Q: The target is a DUF3820 family protein from Bacteroidota, possibly a single domain of it: MNKEILIEIVQTKMPFGKYKGVTIADIPVHYLEWFKSKGFPQGKLGILLSTTLEIKSNGLEEIIYNLKKLYGNKD

The starting binder is a nanobody, numbered sequentially: QVQLVESGGGLVQAGGSLRLSCAASGIISSILAMGWYRQAPGKERELVAGILIFNGLTYYADSVKGRFTISRDNAKNTVYLQMNSLKPEDTAVYYCAAFSLASGPRFYWGQGTQVTVSS

Backbone model:
Amino acid sequence: MNKEILIEIVQTKMPFGKYKGVTIADIPVHYLEWFKSKGFPQGKLGILLSTTLEIKSNGLEEIIYNLKKLYGNKD
Amino acid sequence: QVQLVESGGGLVQAGGSLRLSCAASGIISSILAMGWYRQAPGKERELVAGILIFNGLTYYADSVKGRFTISRDNAKNTVYLQMNSLKPEDTAVYYCAAFSLASGPRFYWGQGTQVTVSS
């Protein structure tokens, strides 16, 4: 479901690479831009990464902060 | 495919009020967020206020908190920006924006409406 993508970016950990174990929403923009230039992975992970890049590129970081408060993992 | 039509801009004296409207059409079920950005001459476009569609969570830039209110008509896919206590520094072109997943994550933009606040 489309709304679940916003919740998932604050709950899902990167499964590999330099930011393995980091919540997708916390991955720096420059790494997401590098991923875009290389091509995002197929499937859900690619959707999560590209959604996060679009949010950060359009100045919506405060929305990410609020989503983390509401839906983020607690430990 | 999302289309956004803004209305409500104009010229107003400092201390006055305006209400902006933005109607969305097209593939509306994929819209996750709507909001208002503004761009003053010589400045970068900035987010003013936003609302998440699924839970109504709102965001406001610090410069407009307490003066501007974003709201949504649940039945009409329309968002509003009530702008009170307007100041000359609020002068800008105001753009409606929608964030949608219909063809991958993407922002859609309206054409903008001019707001001018005179002293």
């Amino acid at each position: 479901m489309n709304k679940e993508i916003l919740i998932e970016i604050v709950q899902t950990k990167m499964p590999f690479g330099k930011y393995k174990g980091v919540t997708i929403a916390d991955i720096p923009v420059h790494y997401l831009e590098w991923f875009k230039s290389k091509g995002f992975p197929q499937g859900k992970l690619g959707i999560l990464l590209s959604t996060t890049l679009e949010i950060k590129s359009n100045g919506l970081e405060e929305i990410i902060y609020n989503l983390k408060k509401l839906y983020g993992n607690k430990d | 495919q999302v289309q956004l039509v803004e209305s409500g801009g104009g010229l107003v004296q400092a201390g006055g009020s305006l209400r902006l409207s933005c109607a969305a059409s097209g593939i509306i079920s994929s819209i996750l967020a709507m909001g208002w950005y503004r761009q003053a001459p010589g400045k970068e476009r900035e987010l003013v206020a936003g609302i998440l569609i699924f839970n109504g969570l709102t965001y406001y830039a610090d410069s407009v908190k307490g003066r501007f209110t974003i709201s949504r008509d649940n039945a009409k896919n329309t968002v509003y920006l009530q702008m009170n206590s307007l100041k000359p520094e609020d002068t800008a072109v105001y753009y409606c924006a929608a964030f949608s997943l219909a063809s991958g994550p993407r922002f859609y933009w309206g054409q903008g409406t001019q707001v001018t606040v005179s002293s």

A: None of these binders has been made or tested, so every structure and binding effect here is a prediction.

Q: The first trial is F54Y. The binder's Phe54, in CDR2, rests against the target's Lys3, Ile7 and Tyr71. Which way is affinity predicted to shift?

A: Downward, and the variant has no reliable pose. Tyrosine adds only a hydroxyl, so this partly nonpolar patch may accommodate a polar tip poorly.

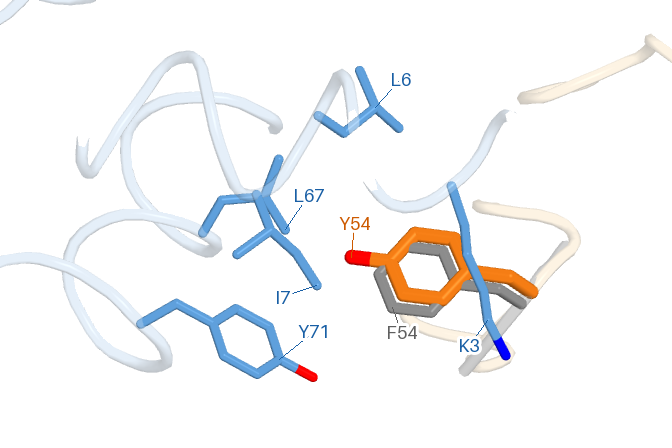
F54Y near the target's Lys3, Leu6, Ile7, Leu67 and Tyr71, with the old side chain gray, the new one orange and target residues blue. The close-ups each come from a single predicted structure, whose polar contacts are dashed; only those that persist from model to model count as bonds in the text.

Q: F54E puts an acid in place of that ring, near the target's Lys3. Does the model say it helps, hurts or is neutral?

A: It hurts, again leaving the pose uncertain. Any attraction to the lysine probably cannot repay the cost of placing a charge beside the target's Ile7.

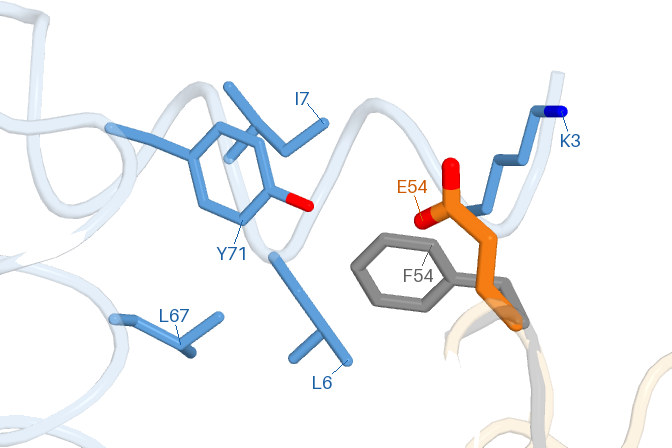
F54E laid onto the earlier design's pose, with the target's Lys3, Leu6, Ile7, Leu67 and Tyr71.

Q: Phe107, in the binder's CDR3, touches the target's Glu54, Asn58 and Leu60. Is it true that F107W would leave predicted binding unaffected?

A: No, it would drop. No dependable pose emerges to show why, but the larger indole may not fit where the phenyl ring sits.

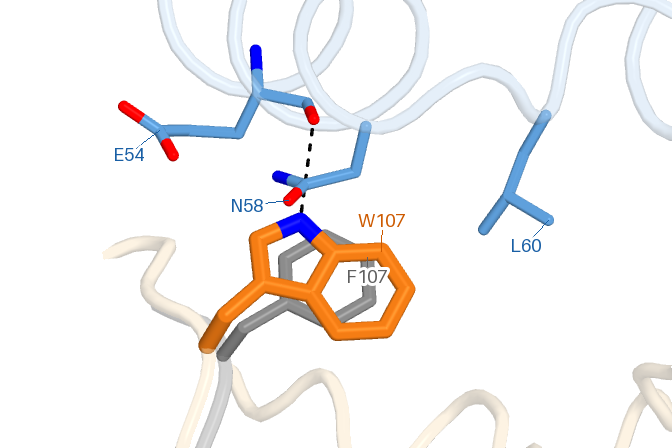
F107W beside the target's Glu54, Asn58 and Leu60.

Q: Is F54L expected to strengthen binding? It swaps the ring touching the target's Lys3, Ile7 and Tyr71 for a branched chain.

A: No, it is probably neutral, so the baseline remains the starting design. Leucine retains only the contact with Ile7, which suggests that nonpolar bulk matters more here than aromaticity.

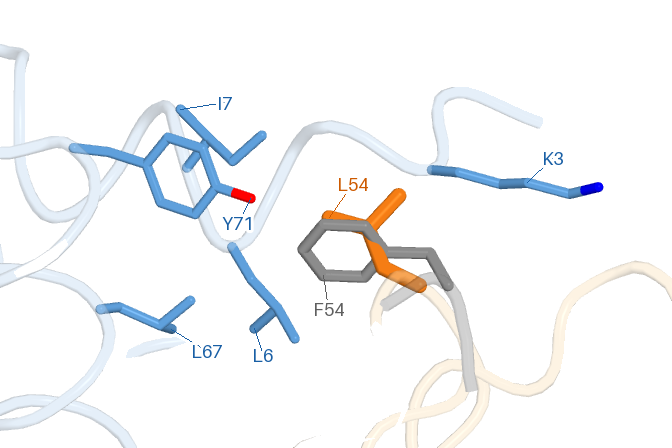
F54L with the target's Lys3, Leu6, Ile7, Leu67 and Tyr71.

Q: F54G removes that side chain entirely. Would the variant be preferred over the baseline?

A: No, the baseline is predicted to bind better. The variant has no settled pose, plausibly because glycine leaves the nonpolar patch uncovered and loosens the loop.

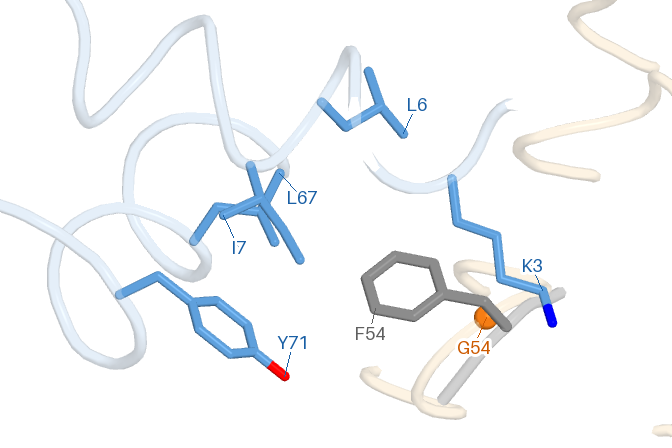
F54G amid the target's Lys3, Leu6, Ile7, Leu67 and Tyr71.

Q: The binder's Ser103, in CDR3, has no lasting contact with the target. Can I make S103G without expecting to lose binding?

A: Yes, binding is predicted to improve, and this becomes the baseline. Gly103 makes no steady contact either. Elsewhere, the binder's Phe54 gains the target's Leu67, while its Phe99 and Leu101 lose the target's Ile55 and Ile5, respectively. These shifts do not explain the gain, though glycine may let the loop bend more comfortably.

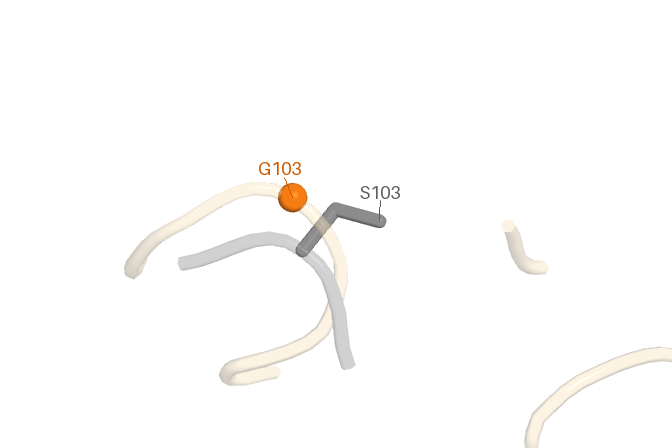
S103G, with no target residue near enough to draw.

Q: The binder's Leu101, also in CDR3, now touches the target's Asn2. In which direction does L101F move predicted affinity?

A: Down, even though the ring reaches the target's Asn2, Ile5, Ile47 and Thr51, and the binder's Phe99 regains Ile55. The binder's Ser29 loses a backbone hydrogen bond to Asn2, and its Phe54 slips off Ile7. The extra bulk may push the other loops out of place.

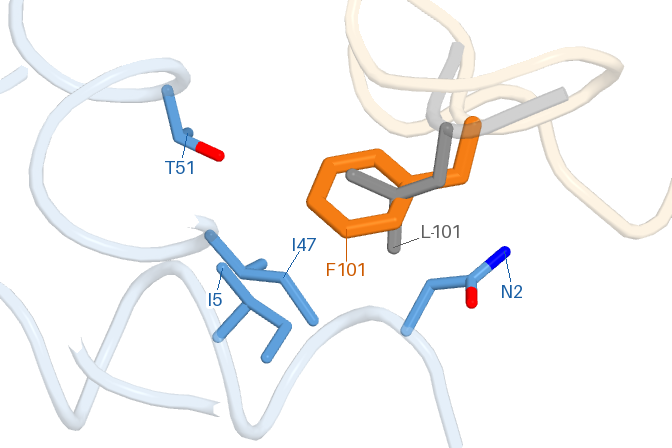
L101F with the target's Asn2, Ile5, Ile47 and Thr51.

Q: Phe99, in the binder's CDR3, lies against the target's Thr51 and Glu54. Rate F99L: helpful, harmful or neutral?

A: Helpful in the prediction, so it joins S103G in the baseline. Leu99 meets the target's Ile55 instead, and the binder's Pro105 picks up Ile47. The smaller side chain may let CDR3 settle against the nonpolar parts of this helix.

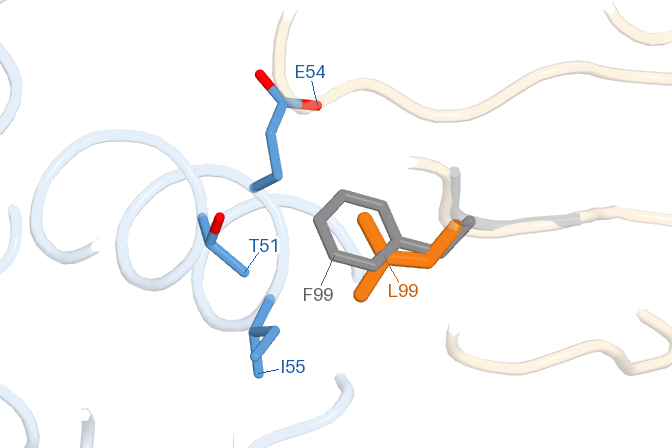
F99L beside the target's Thr51, Glu54 and Ile55.

Q: The binder's Leu57, in CDR2, contacts the target's Asn66. Would L57R leave modelled binding unaffected?

A: Yes, essentially, and it is not kept. Arg57 leans on the target's Leu70, while the binder's Tyr59 takes up Asn66. The position is probably exposed enough for the charge to stay in water.

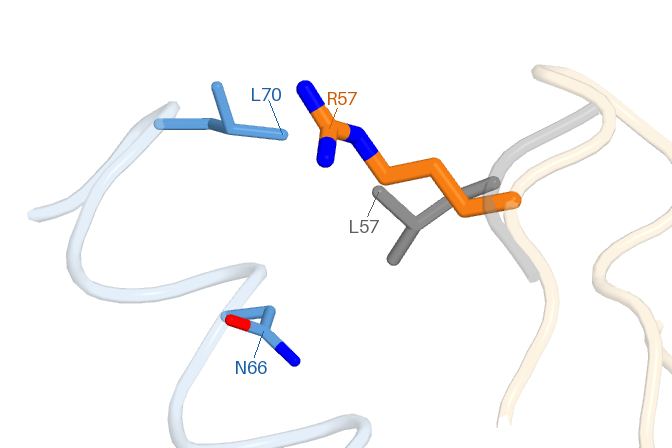
L57R near the target's Asn66 and Leu70.

Q: On the present baseline, the binder's Phe54 touches the target's Lys3, Leu6, Ile7, Leu67 and Tyr71. Is F54Y likely to strengthen predicted binding here?

A: No, it probably weakens it. Tyr54 hydrogen-bonds to Tyr71 and keeps Lys3 and Leu6, but gives up Ile7 and Leu67. The binder's Leu52 also loses Leu67. The new bond seems a poor exchange for that hydrophobic packing.

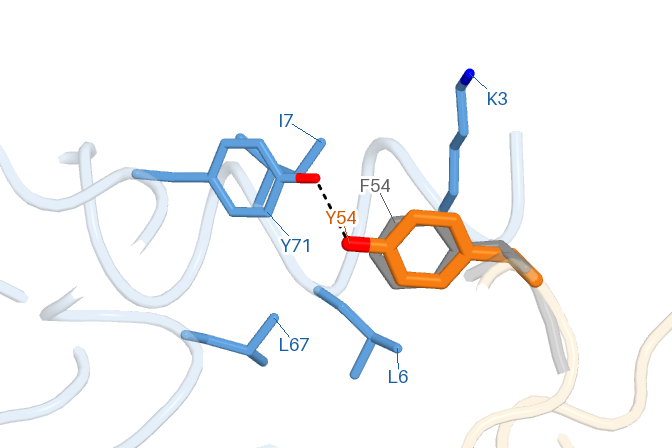
F54Y among the target's Lys3, Leu6, Ile7, Leu67 and Tyr71.

Q: Leu52, in the binder's CDR2, sits against the target's Leu6, Ile63 and Leu67. Would L52E be favored over the baseline?

A: No, neither is predicted to bind better, so leucine stays. Glu52 keeps Leu6 and Ile63 but loses Leu67. The binder's Phe54 loses Leu6, Leu67 and Tyr71, while its Leu57 gains Leu67 and Leu70 and its Asn55 rests on Tyr71. This rearrangement may compensate for putting an acid on a greasy surface.

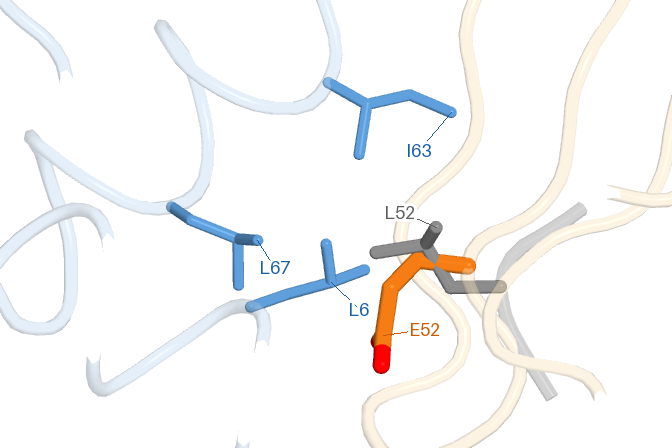
L52E with the target's Leu6, Ile63 and Leu67.

Q: Can I replace the binder's Leu57, next to the target's Asn66, using L57F without risking binding?

A: Yes, predicted binding holds steady, and the baseline is unchanged. The ring touches the same Asn66, while the binder's Leu52 loses the target's Leu67. With arginine also tolerated, position 57 appears undemanding.

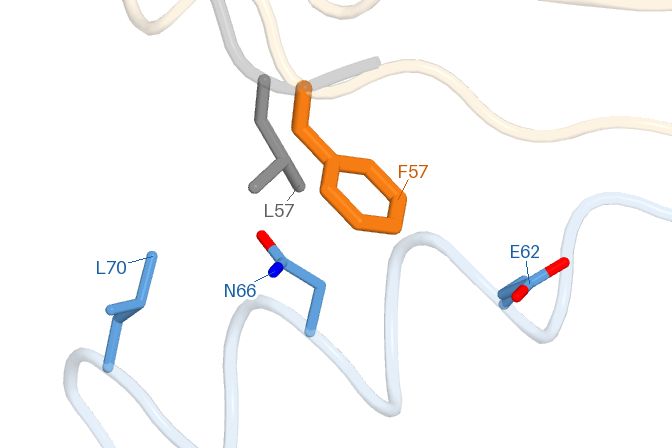
L57F near the target's Glu62, Asn66 and Leu70.

Q: The binder's Leu32, in CDR1, contacts the target's Asn2 and Leu6. Which way does L32A shift predicted affinity?

A: Sharply downward. Ala32 still reaches Asn2 but not Leu6. The binder's Leu101 moves onto Leu6, and its Pro105 trades the target's Ile47 for Glu54. A methyl group is probably too short to supply an important hydrophobic contact, and CDR3's adjustment does not appear to replace it.

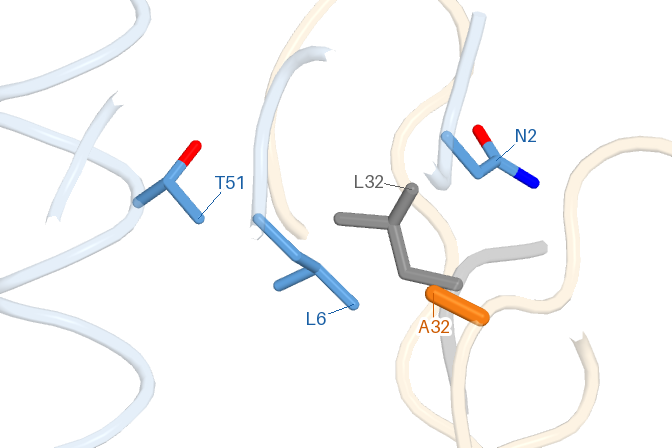
L32A beside the target's Asn2, Leu6 and Thr51.

Q: Ser29, in the binder's CDR1, hydrogen-bonds through its backbone to the target's Asn2. Is S29G expected to help, hurt or be neutral?

A: Neutral, and serine is retained. Glycine makes the same backbone bond, so the side chain seems to contribute little.

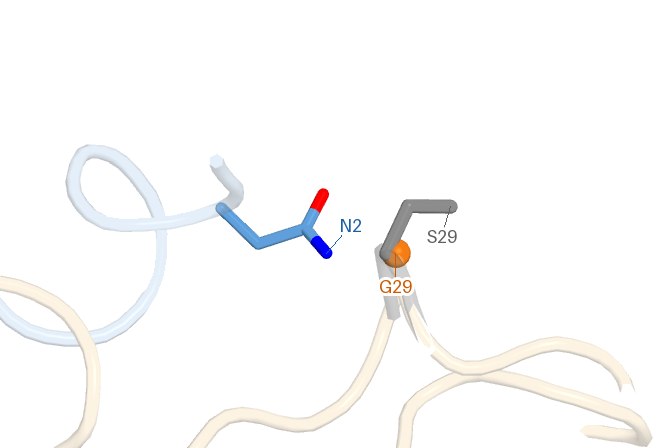
S29G next to the target's Asn2.

Q: F107N puts a small amide where the binder's ring meets the target's Glu54, Asn58 and Leu60. Is it true that predicted binding would be unaffected?

A: No, it would fall steeply, with no trustworthy pose. Asparagine presumably cannot cover Leu60 as the ring does. Since tryptophan also fares worse, the site seems to need both nonpolar character and a particular size.

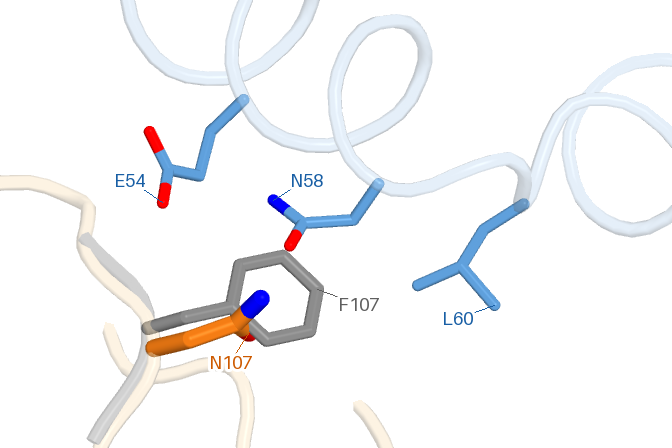
F107N with the target's Glu54, Asn58 and Leu60.

Q: F54I replaces the binder's ring against the target's Lys3, Leu6, Ile7, Leu67 and Tyr71. Is it predicted to strengthen binding?

A: No, predicted binding is about the same, so phenylalanine stays. Ile54 holds Lys3 and Ile7. The binder's Leu32 shifts from the target's Asn2 to Ile5, and its Ser29 loses the bond to Asn2. As with leucine, a sizeable hydrocarbon side chain seems sufficient.

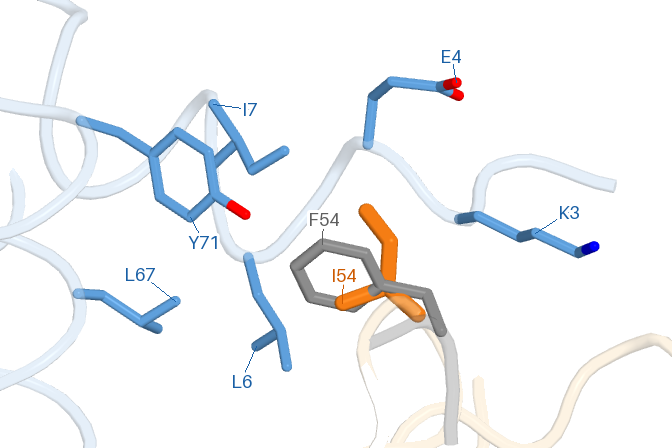
F54I near the target's Lys3, Glu4, Leu6, Ile7, Leu67 and Tyr71.

Q: Ala33, in the binder's CDR1, makes no consistent contact with the target. Would A33I be preferred over the baseline?

A: Yes, it is predicted to bind better and becomes the baseline. Ile33 reaches the target's Leu6, probably filling space that alanine leaves empty. The binder's Leu32 moves from the target's Asn2 to Ile5, and its Phe54 from Lys3 to Glu4. Its Tyr59 gains a hydrogen bond to Glu62, while its Ser29 loses the one to Asn2.

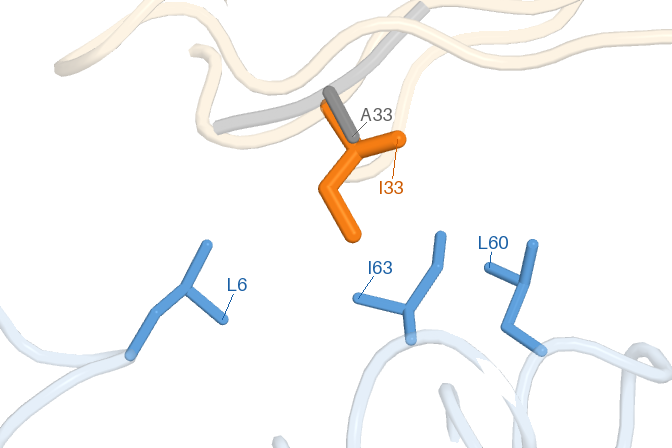
A33I with the target's Leu6, Leu60 and Ile63.

Q: The binder's Gly103 still has no steady target contact. Can I restore serine with G103S and expect to keep binding?

A: No, predicted binding drops, so glycine stays. Ser103 forms no stable contact itself. The binder's Ile33 moves from the target's Leu6 to Ile55, its Leu32 returns from Ile5 to Asn2, its Ser29 regains the Asn2 bond, and its Phe54 loses Glu4. Glycine is favored in both backgrounds, which suggests an indirect effect through loop shape.

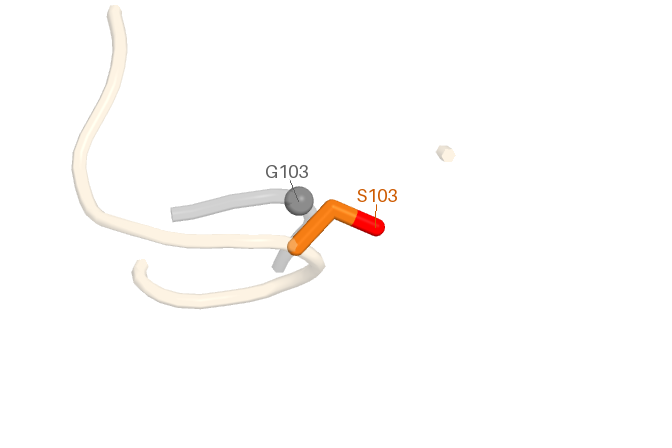
G103S, with no target residue within drawing range.

Q: Which design comes out best overall?

A: The one carrying A33I/F99L/S103G, which has a confidently modelled interface and is predicted to bind far better than the start: QVQLVESGGGLVQAGGSLRLSCAASGIISSILIMGWYRQAPGKERELVAGILIFNGLTYYADSVKGRFTISRDNAKNTVYLQMNSLKPEDTAVYYCAALSLAGGPRFYWGQGTQVTVSS

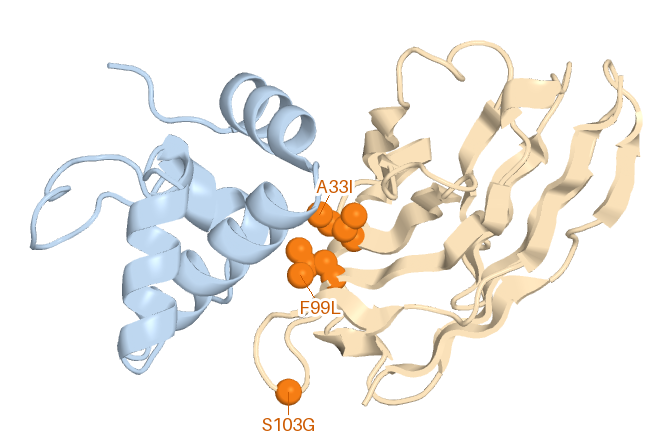
The whole final complex, with the target pale blue, the binder pale orange and the side chains that differ from the start as orange spheres.

Q: What does this target want from a binder?

A: The predictions favor nonpolar side chains fitted to a largely helical surface. The binder's Leu32 and Ile33 cover the target's Leu6, with Leu32 also on Ile5, and alanine is less favorable at either position. Binder position 54 needs a sizeable hydrocarbon near the target's Ile7, whether phenylalanine, leucine or isoleucine.

In CDR3, the models favor Leu99 against the target's Glu54 and Ile55, Phe107 against Glu54, Asn58 and Leu60, and glycine at 103. Binder positions 29, 52 and 57 tolerate the substitutions tried.

Other modelled contacts are never tested by mutation. The binder's Pro105 lies on the target's Ile47, Ser50 and Thr51, and its Leu47 on Leu60. Its Tyr37, Asn55 and Tyr59 hydrogen-bond to the target's Asn58 backbone, Tyr71 and Glu62, respectively.

The predictions argue against tyrosine, glutamate or glycine at binder position 54, tryptophan or asparagine at 107, and phenylalanine at 101. They favor a new contact only when the surrounding fit can accommodate it.